# Fitting a minibinder to the flavin reductase RutF

A site that mixes charged side chains, small polar groups and oily patches poses an awkward problem. A binder gains by covering the oily parts, but each polar group it hides from water needs a new partner. Our target, the DIM6/NTAB-family flavin reductase RutF from Alphaproteobacteria, presents such a surface.

All structures and binding outcomes here are computed rather than measured.

The target: MSDLALSDIASPDDLKVSIGNYCSGVVIVTARDPDGGLHGMTCQSFHSLSLDPPLVAYFAGRGSRSYAALRNLDRFAINVLAEDQEDLAMQFARSAGSDKWADVSWTADRFGQPHLADCIANISCSTYAEYEGGDHLIHVGRVTAITHDPRRAPLLFFRSQFTRIEREASG

The starting 79-residue minibinder: LSKPPEKMSPPELIKATREVVAESKRILAANPSIDEAQKQLAIVEAVAAEYPPGYNPSYTMLMDKARKLRQAIAEKRAQ

Each trial edits the template, meaning the best binder so far.

## Trial 1: Y51D

The binder's loop residue Y51 rests against target A93 and R94. Swapping it for aspartate gives a far worse predicted binder.

The variant cannot be placed reliably on the target. Trading a broad ring for a small charge probably removes important packing.

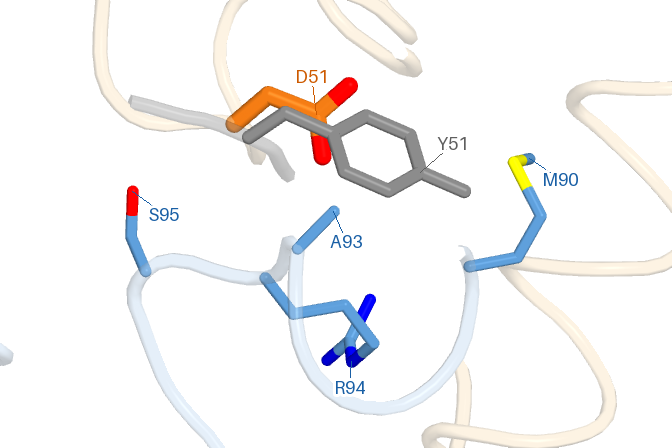
Y51D, with the old side chain gray, the new one orange, and target M90, A93, R94 and S95 blue. Each close-up shows one of several predicted models, with close polar atoms joined by dashes; the text counts only contacts that most of the models share.

## Trial 2: M8R

M8, in the binder's opening loop, hydrogen-bonds to target R94 through its backbone. The M8R variant's affinity is estimated to be far lower than the template's.

No dependable binding arrangement emerges. Repulsion from target R94 could contribute, as could the loss of methionine itself.

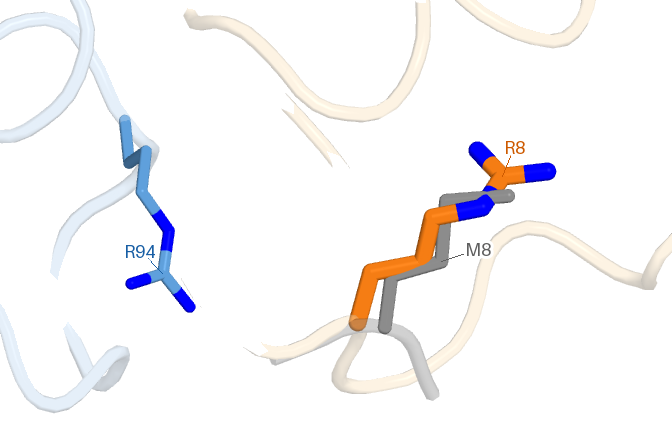
M8R beside target R94.

## Trial 3: P10N

P10, in the binder's first helix, leans on target Q91 and S98. Against the template, P10N is predicted to bind better, and it is carried forward.

N10 still touches target Q91 and adds hydrogen bonds to R94 and the D99 backbone. Its amide likely helps by satisfying polar partners that proline's ring cannot.

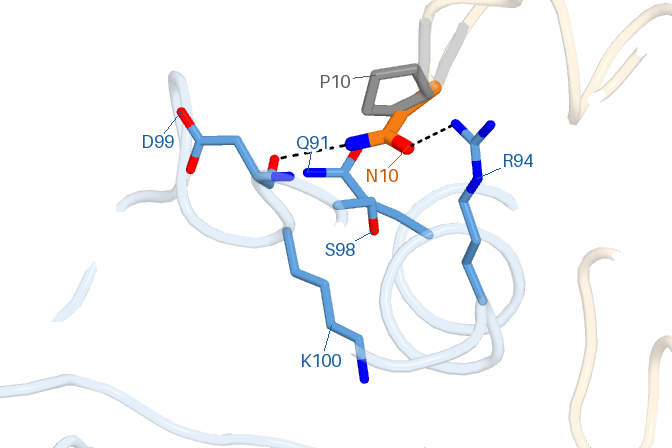
P10N among target Q91, R94, S98 and D99.

## Trial 4: M8N

This edit puts a neutral amide at binder M8, whose backbone bonds to target R94. With M8N, the modelled complex seems much more loosely bound.

Its geometry is uncertain. Since neutral asparagine suffers as arginine does, charge cannot be the whole explanation. Methionine's hydrophobic side chain may hold the loop in position.

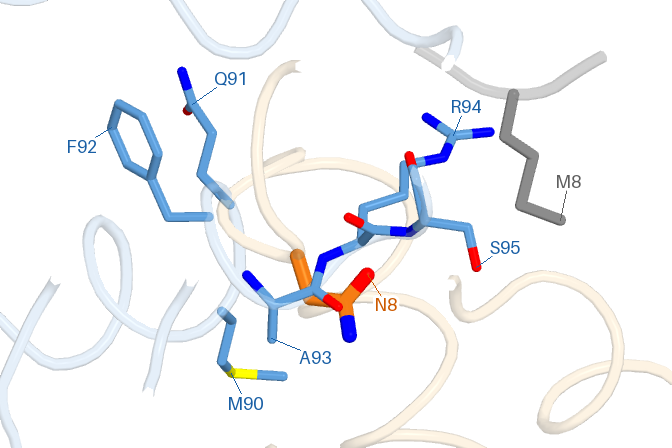
M8N laid onto the earlier design's pose, near target M90 through S95.

## Trial 5: L13S

L13, in the binder's first helix, lies against target R94. The binder with L13S is a comparable predicted hit, so the template stands.

Serine keeps that contact and adds a hydrogen bond to it. Elsewhere, binder M61 reaches target M90, while binder E50 loses a backbone bond to target S95. These changes may cancel.

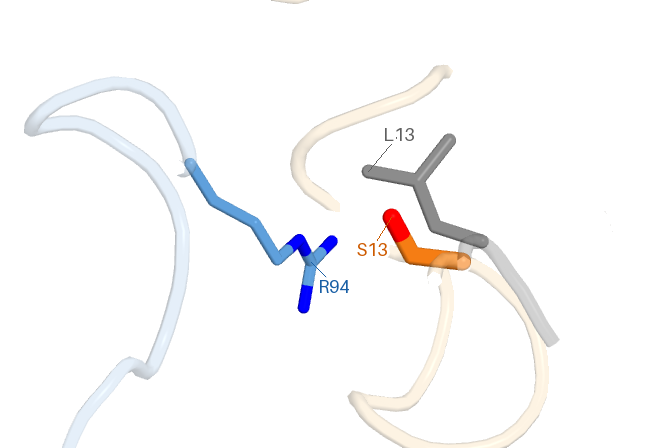
L13S next to target R94.

## Trial 6: P52E

The binder's loop residue P52 sits against target S95. In silico, the P52E variant's affinity improves, making it the new template.

E52 retains that contact and hydrogen-bonds to target S64, S66 and the backbones of S66 and A96. Its own backbone pairs with that of target A93, although binder I14 leaves target Q91. The likely advantage is a carboxylate suited to serine hydroxyls, plus a backbone NH that proline lacks.

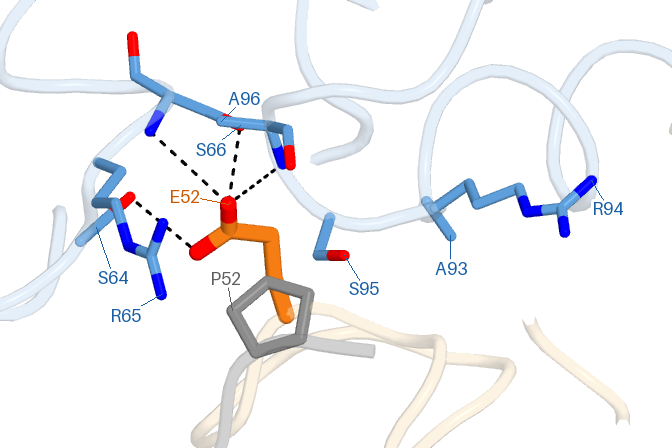
P52E with target S64, S66, A93, S95 and A96.

## Trial 7: Y55R

The binder's loop residue Y55 touches target K16 and H136. Arginine here brings no predicted change in binding and is not kept.

R55 contacts only target H136, and binder E52 rearranges its contacts. Tyrosine's packing against target K16 appears dispensable.

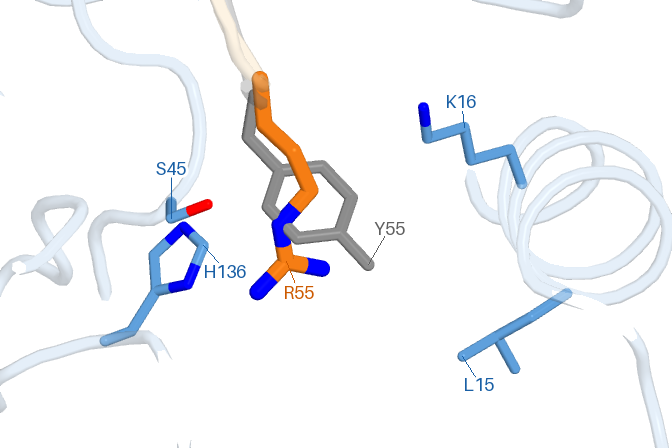
Y55R near target K16, S45 and H136.

## Trial 8: P57H

P57, in the binder's third helix, nestles against target T42, F157 and F162. The P57H variant's affinity is estimated to be lower than the template's.

Histidine keeps those neighbours and also reaches target V26 and Q44, so lost contacts do not explain the drop. It may crowd the site or sacrifice useful rigidity.

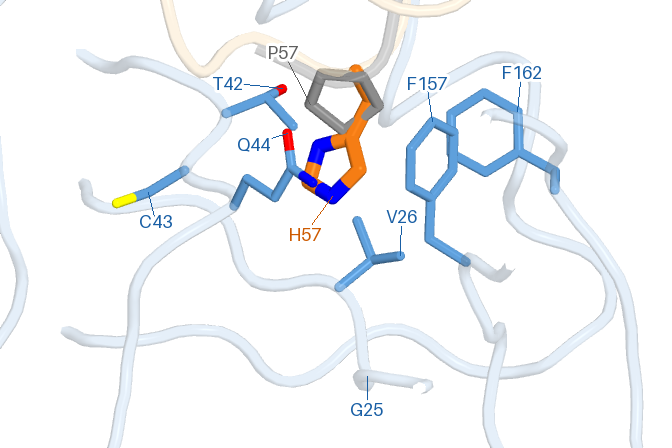
P57H among target V26, T42, Q44, F157 and F162.

## Trial 9: E52D

This edit shortens binder E52, which bonds to target S64, S66, A93 and A96. The computed comparison with the template comes out even, and glutamate stays.

D52 keeps bonds to target S66 and the A93 backbone and still touches S95, while the binder's first helix gains some packing. Glutamate's full network seems unnecessary.

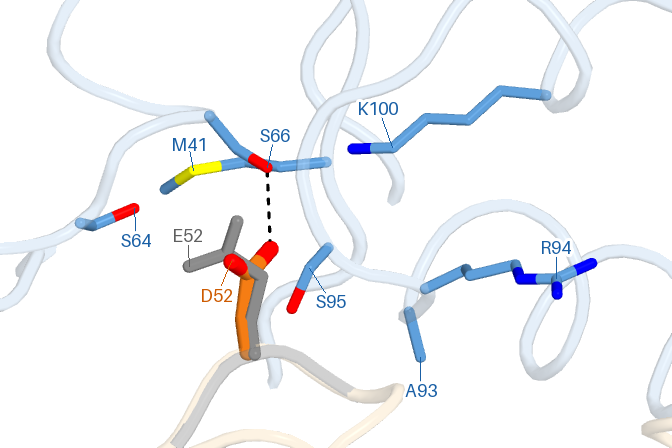
E52D with target S64, S66, A93 and S95.

## Trial 10: P57F

Phenylalanine replaces binder P57 against target T42, F157 and F162. With P57F, the modelled complex seems more loosely bound.

The ring additionally touches target V26, C43 and Q44, while binder E52 loses some contact with target S66. Histidine's polarity is therefore unlikely to be the whole problem here.

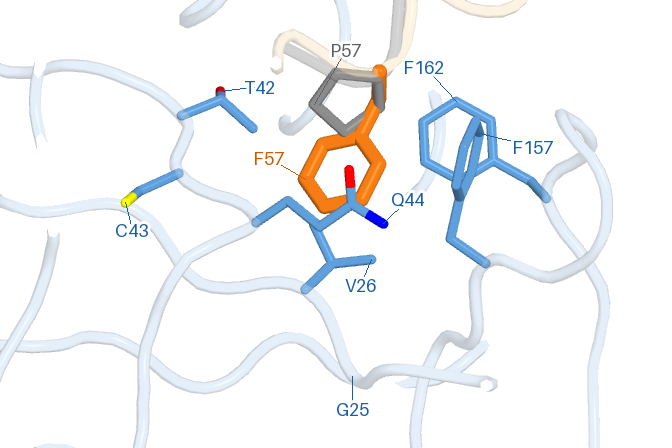
P57F amid target V26, T42, C43, Q44, F157 and F162.

## Trial 11: M61I

M61, in the binder's third helix, covers target F157 and F162. The binder with M61I is predicted to be comparable to the template, which stays.

Isoleucine meets the same rings, suggesting that either hydrophobic shape serves.

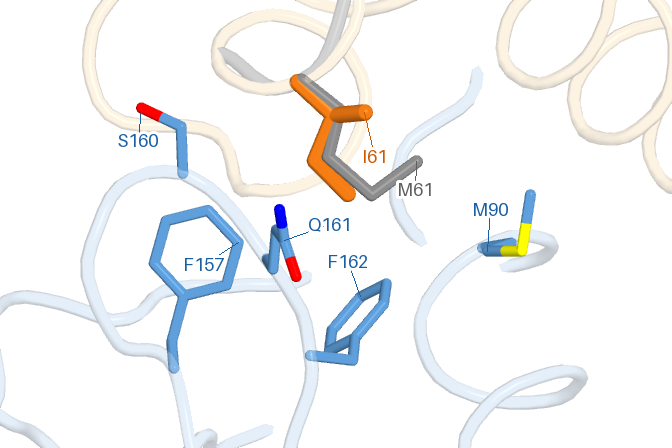
M61I facing target F157 and F162.

## Trial 12: P57L

Aliphatic leucine takes binder P57's place beside target T42, F157 and F162. In silico, affinity declines relative to the template.

Leucine keeps these contacts and adds target V26 and Q44. With histidine and phenylalanine also disfavored, proline's compactness or constrained backbone probably matters more than extra contact.

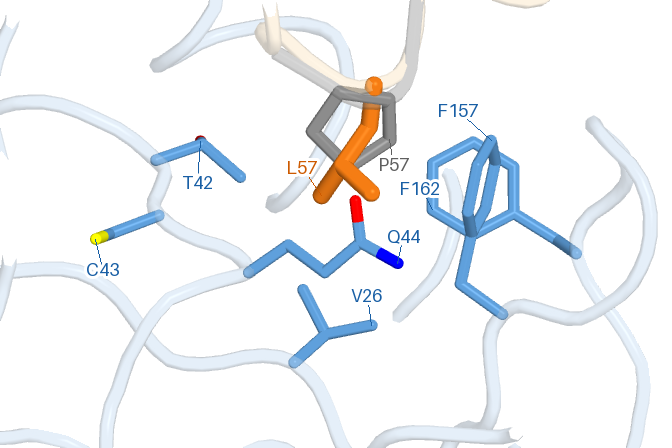
P57L with target V26, T42, Q44, F157 and F162.

## Trial 13: E50F

E50, in the binder's second helix, forms a salt bridge with target R94 and bonds to target S95 through its backbone. Phenylalanine here makes a worse predicted binder.

The bridge and part of the backbone bonding disappear. Binder P5 also loses its bond to target R94, and binder M61 leaves target F157. Either lost charge or added bulk could be responsible.

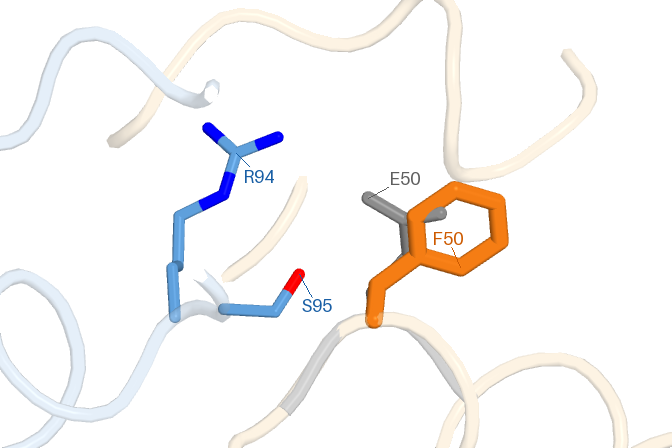
E50F beside target R94 and S95.

## Trial 14: E50A

Alanine trims away the carboxylate that pairs binder E50 with target R94. With E50A, the modelled complex seems just as tightly bound, and the template is unchanged.

A50 preserves the backbone bonds to target S95. The salt bridge thus looks optional, and phenylalanine's penalty more likely comes from bulk.

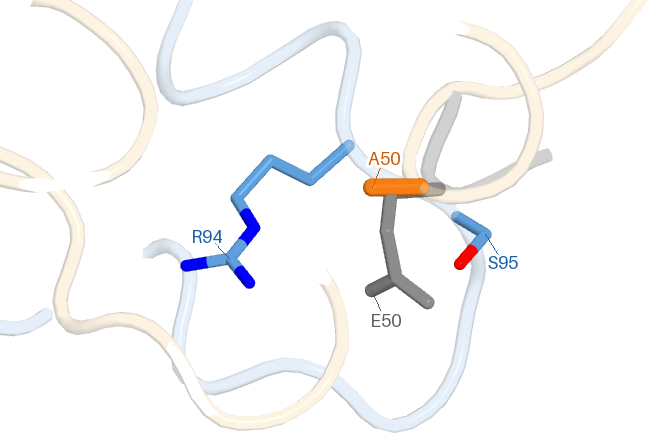
E50A beside target R94 and S95.

## Trial 15: E6K

The binder's loop residue E6 only grazes target R94. Reversing its charge leaves predicted binding equivalent to the template's, so the edit is dropped.

K6 finds no lasting partner, which probably explains the tolerance. Binder P5 loses its bond to target R94 without evident cost.

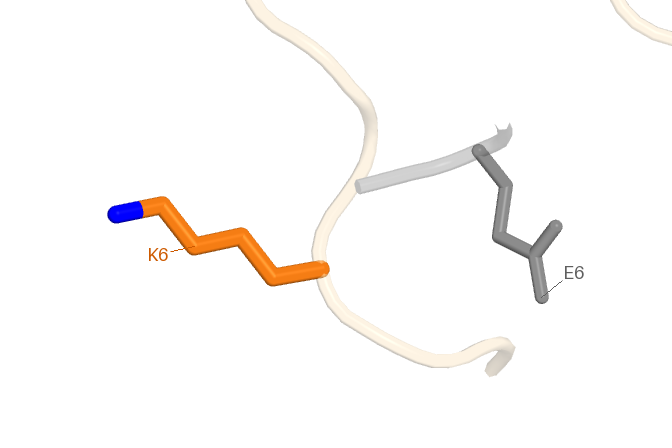
E6K, with the old binder laid onto the new pose and no target residue close enough to draw.

## Trial 16: Y55Q

Glutamine replaces the ring of binder Y55, which lies against target K16 and H136. With Y55Q, the complex is expected to hold about as tightly as the template, which stays.

Q55 hydrogen-bonds to target S45 and H136, but binder N56 and E52 lose bonds to the target backbone, possibly offsetting the gain.

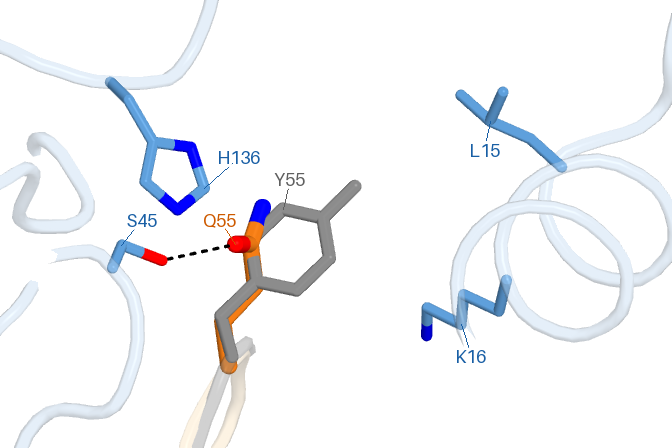
Y55Q near target K16, S45 and H136.

## Trial 17: Y55P

Proline constrains the loop where binder Y55 meets target K16 and H136. The binder with Y55P is a comparable predicted hit and is not adopted.

P55 trades those contacts for a backbone bond to target Q44. This position appears to accept very different chemistries.

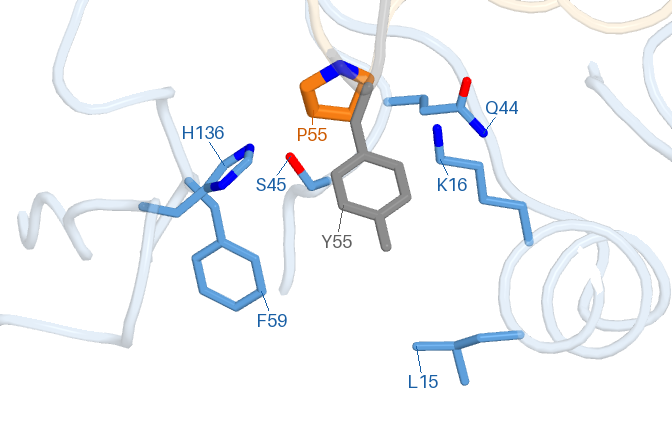
Y55P with target K16, Q44, S45 and H136.

## What this target wants

The best design carries P10N and P52E. It is predicted to bind far better than the starting design, with a confidently modelled interface.

Its sequence: LSKPPEKMSNPELIKATREVVAESKRILAANPSIDEAQKQLAIVEAVAAEYEPGYNPSYTMLMDKARKLRQAIAEKRAQ

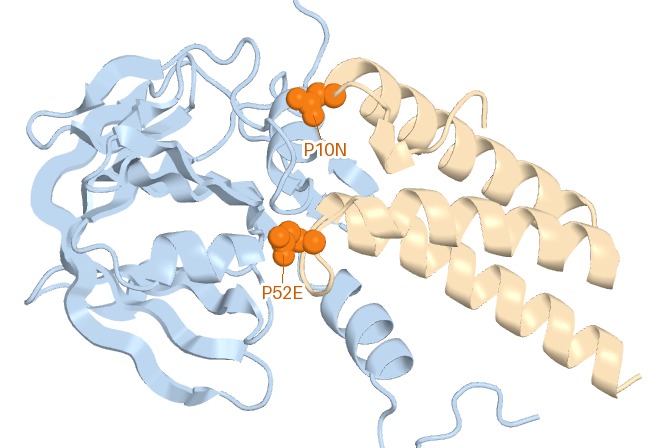
The final complex, with the target pale blue, the binder pale orange, and the P10N and P52E side chains as orange spheres.

The predictions favor a binder that surrounds target R94 and covers target F157 and F162. Around the arginine, they favor keeping binder M8 and aromatic Y51, with a hydrogen-bonding amide at position 10. Binder position 52 suits an acidic residue of either length, facing the target's serines. Against the phenylalanines, they favor compact proline at binder position 57 and a hydrophobic side chain at 61.

Binder I14 and T17 also cover target M90, and binder R18 pairs with target E86 and D87, though no trial tests their importance. Binder positions 6, 13 and 55 tolerate the substitutions tried, and position 50 accepts glutamate or alanine.

The edits to avoid, according to the predictions, are polar replacements for binder M8, aspartate at 51, a bulky ring at 50 and larger side chains at 57, even when they touch more of the target.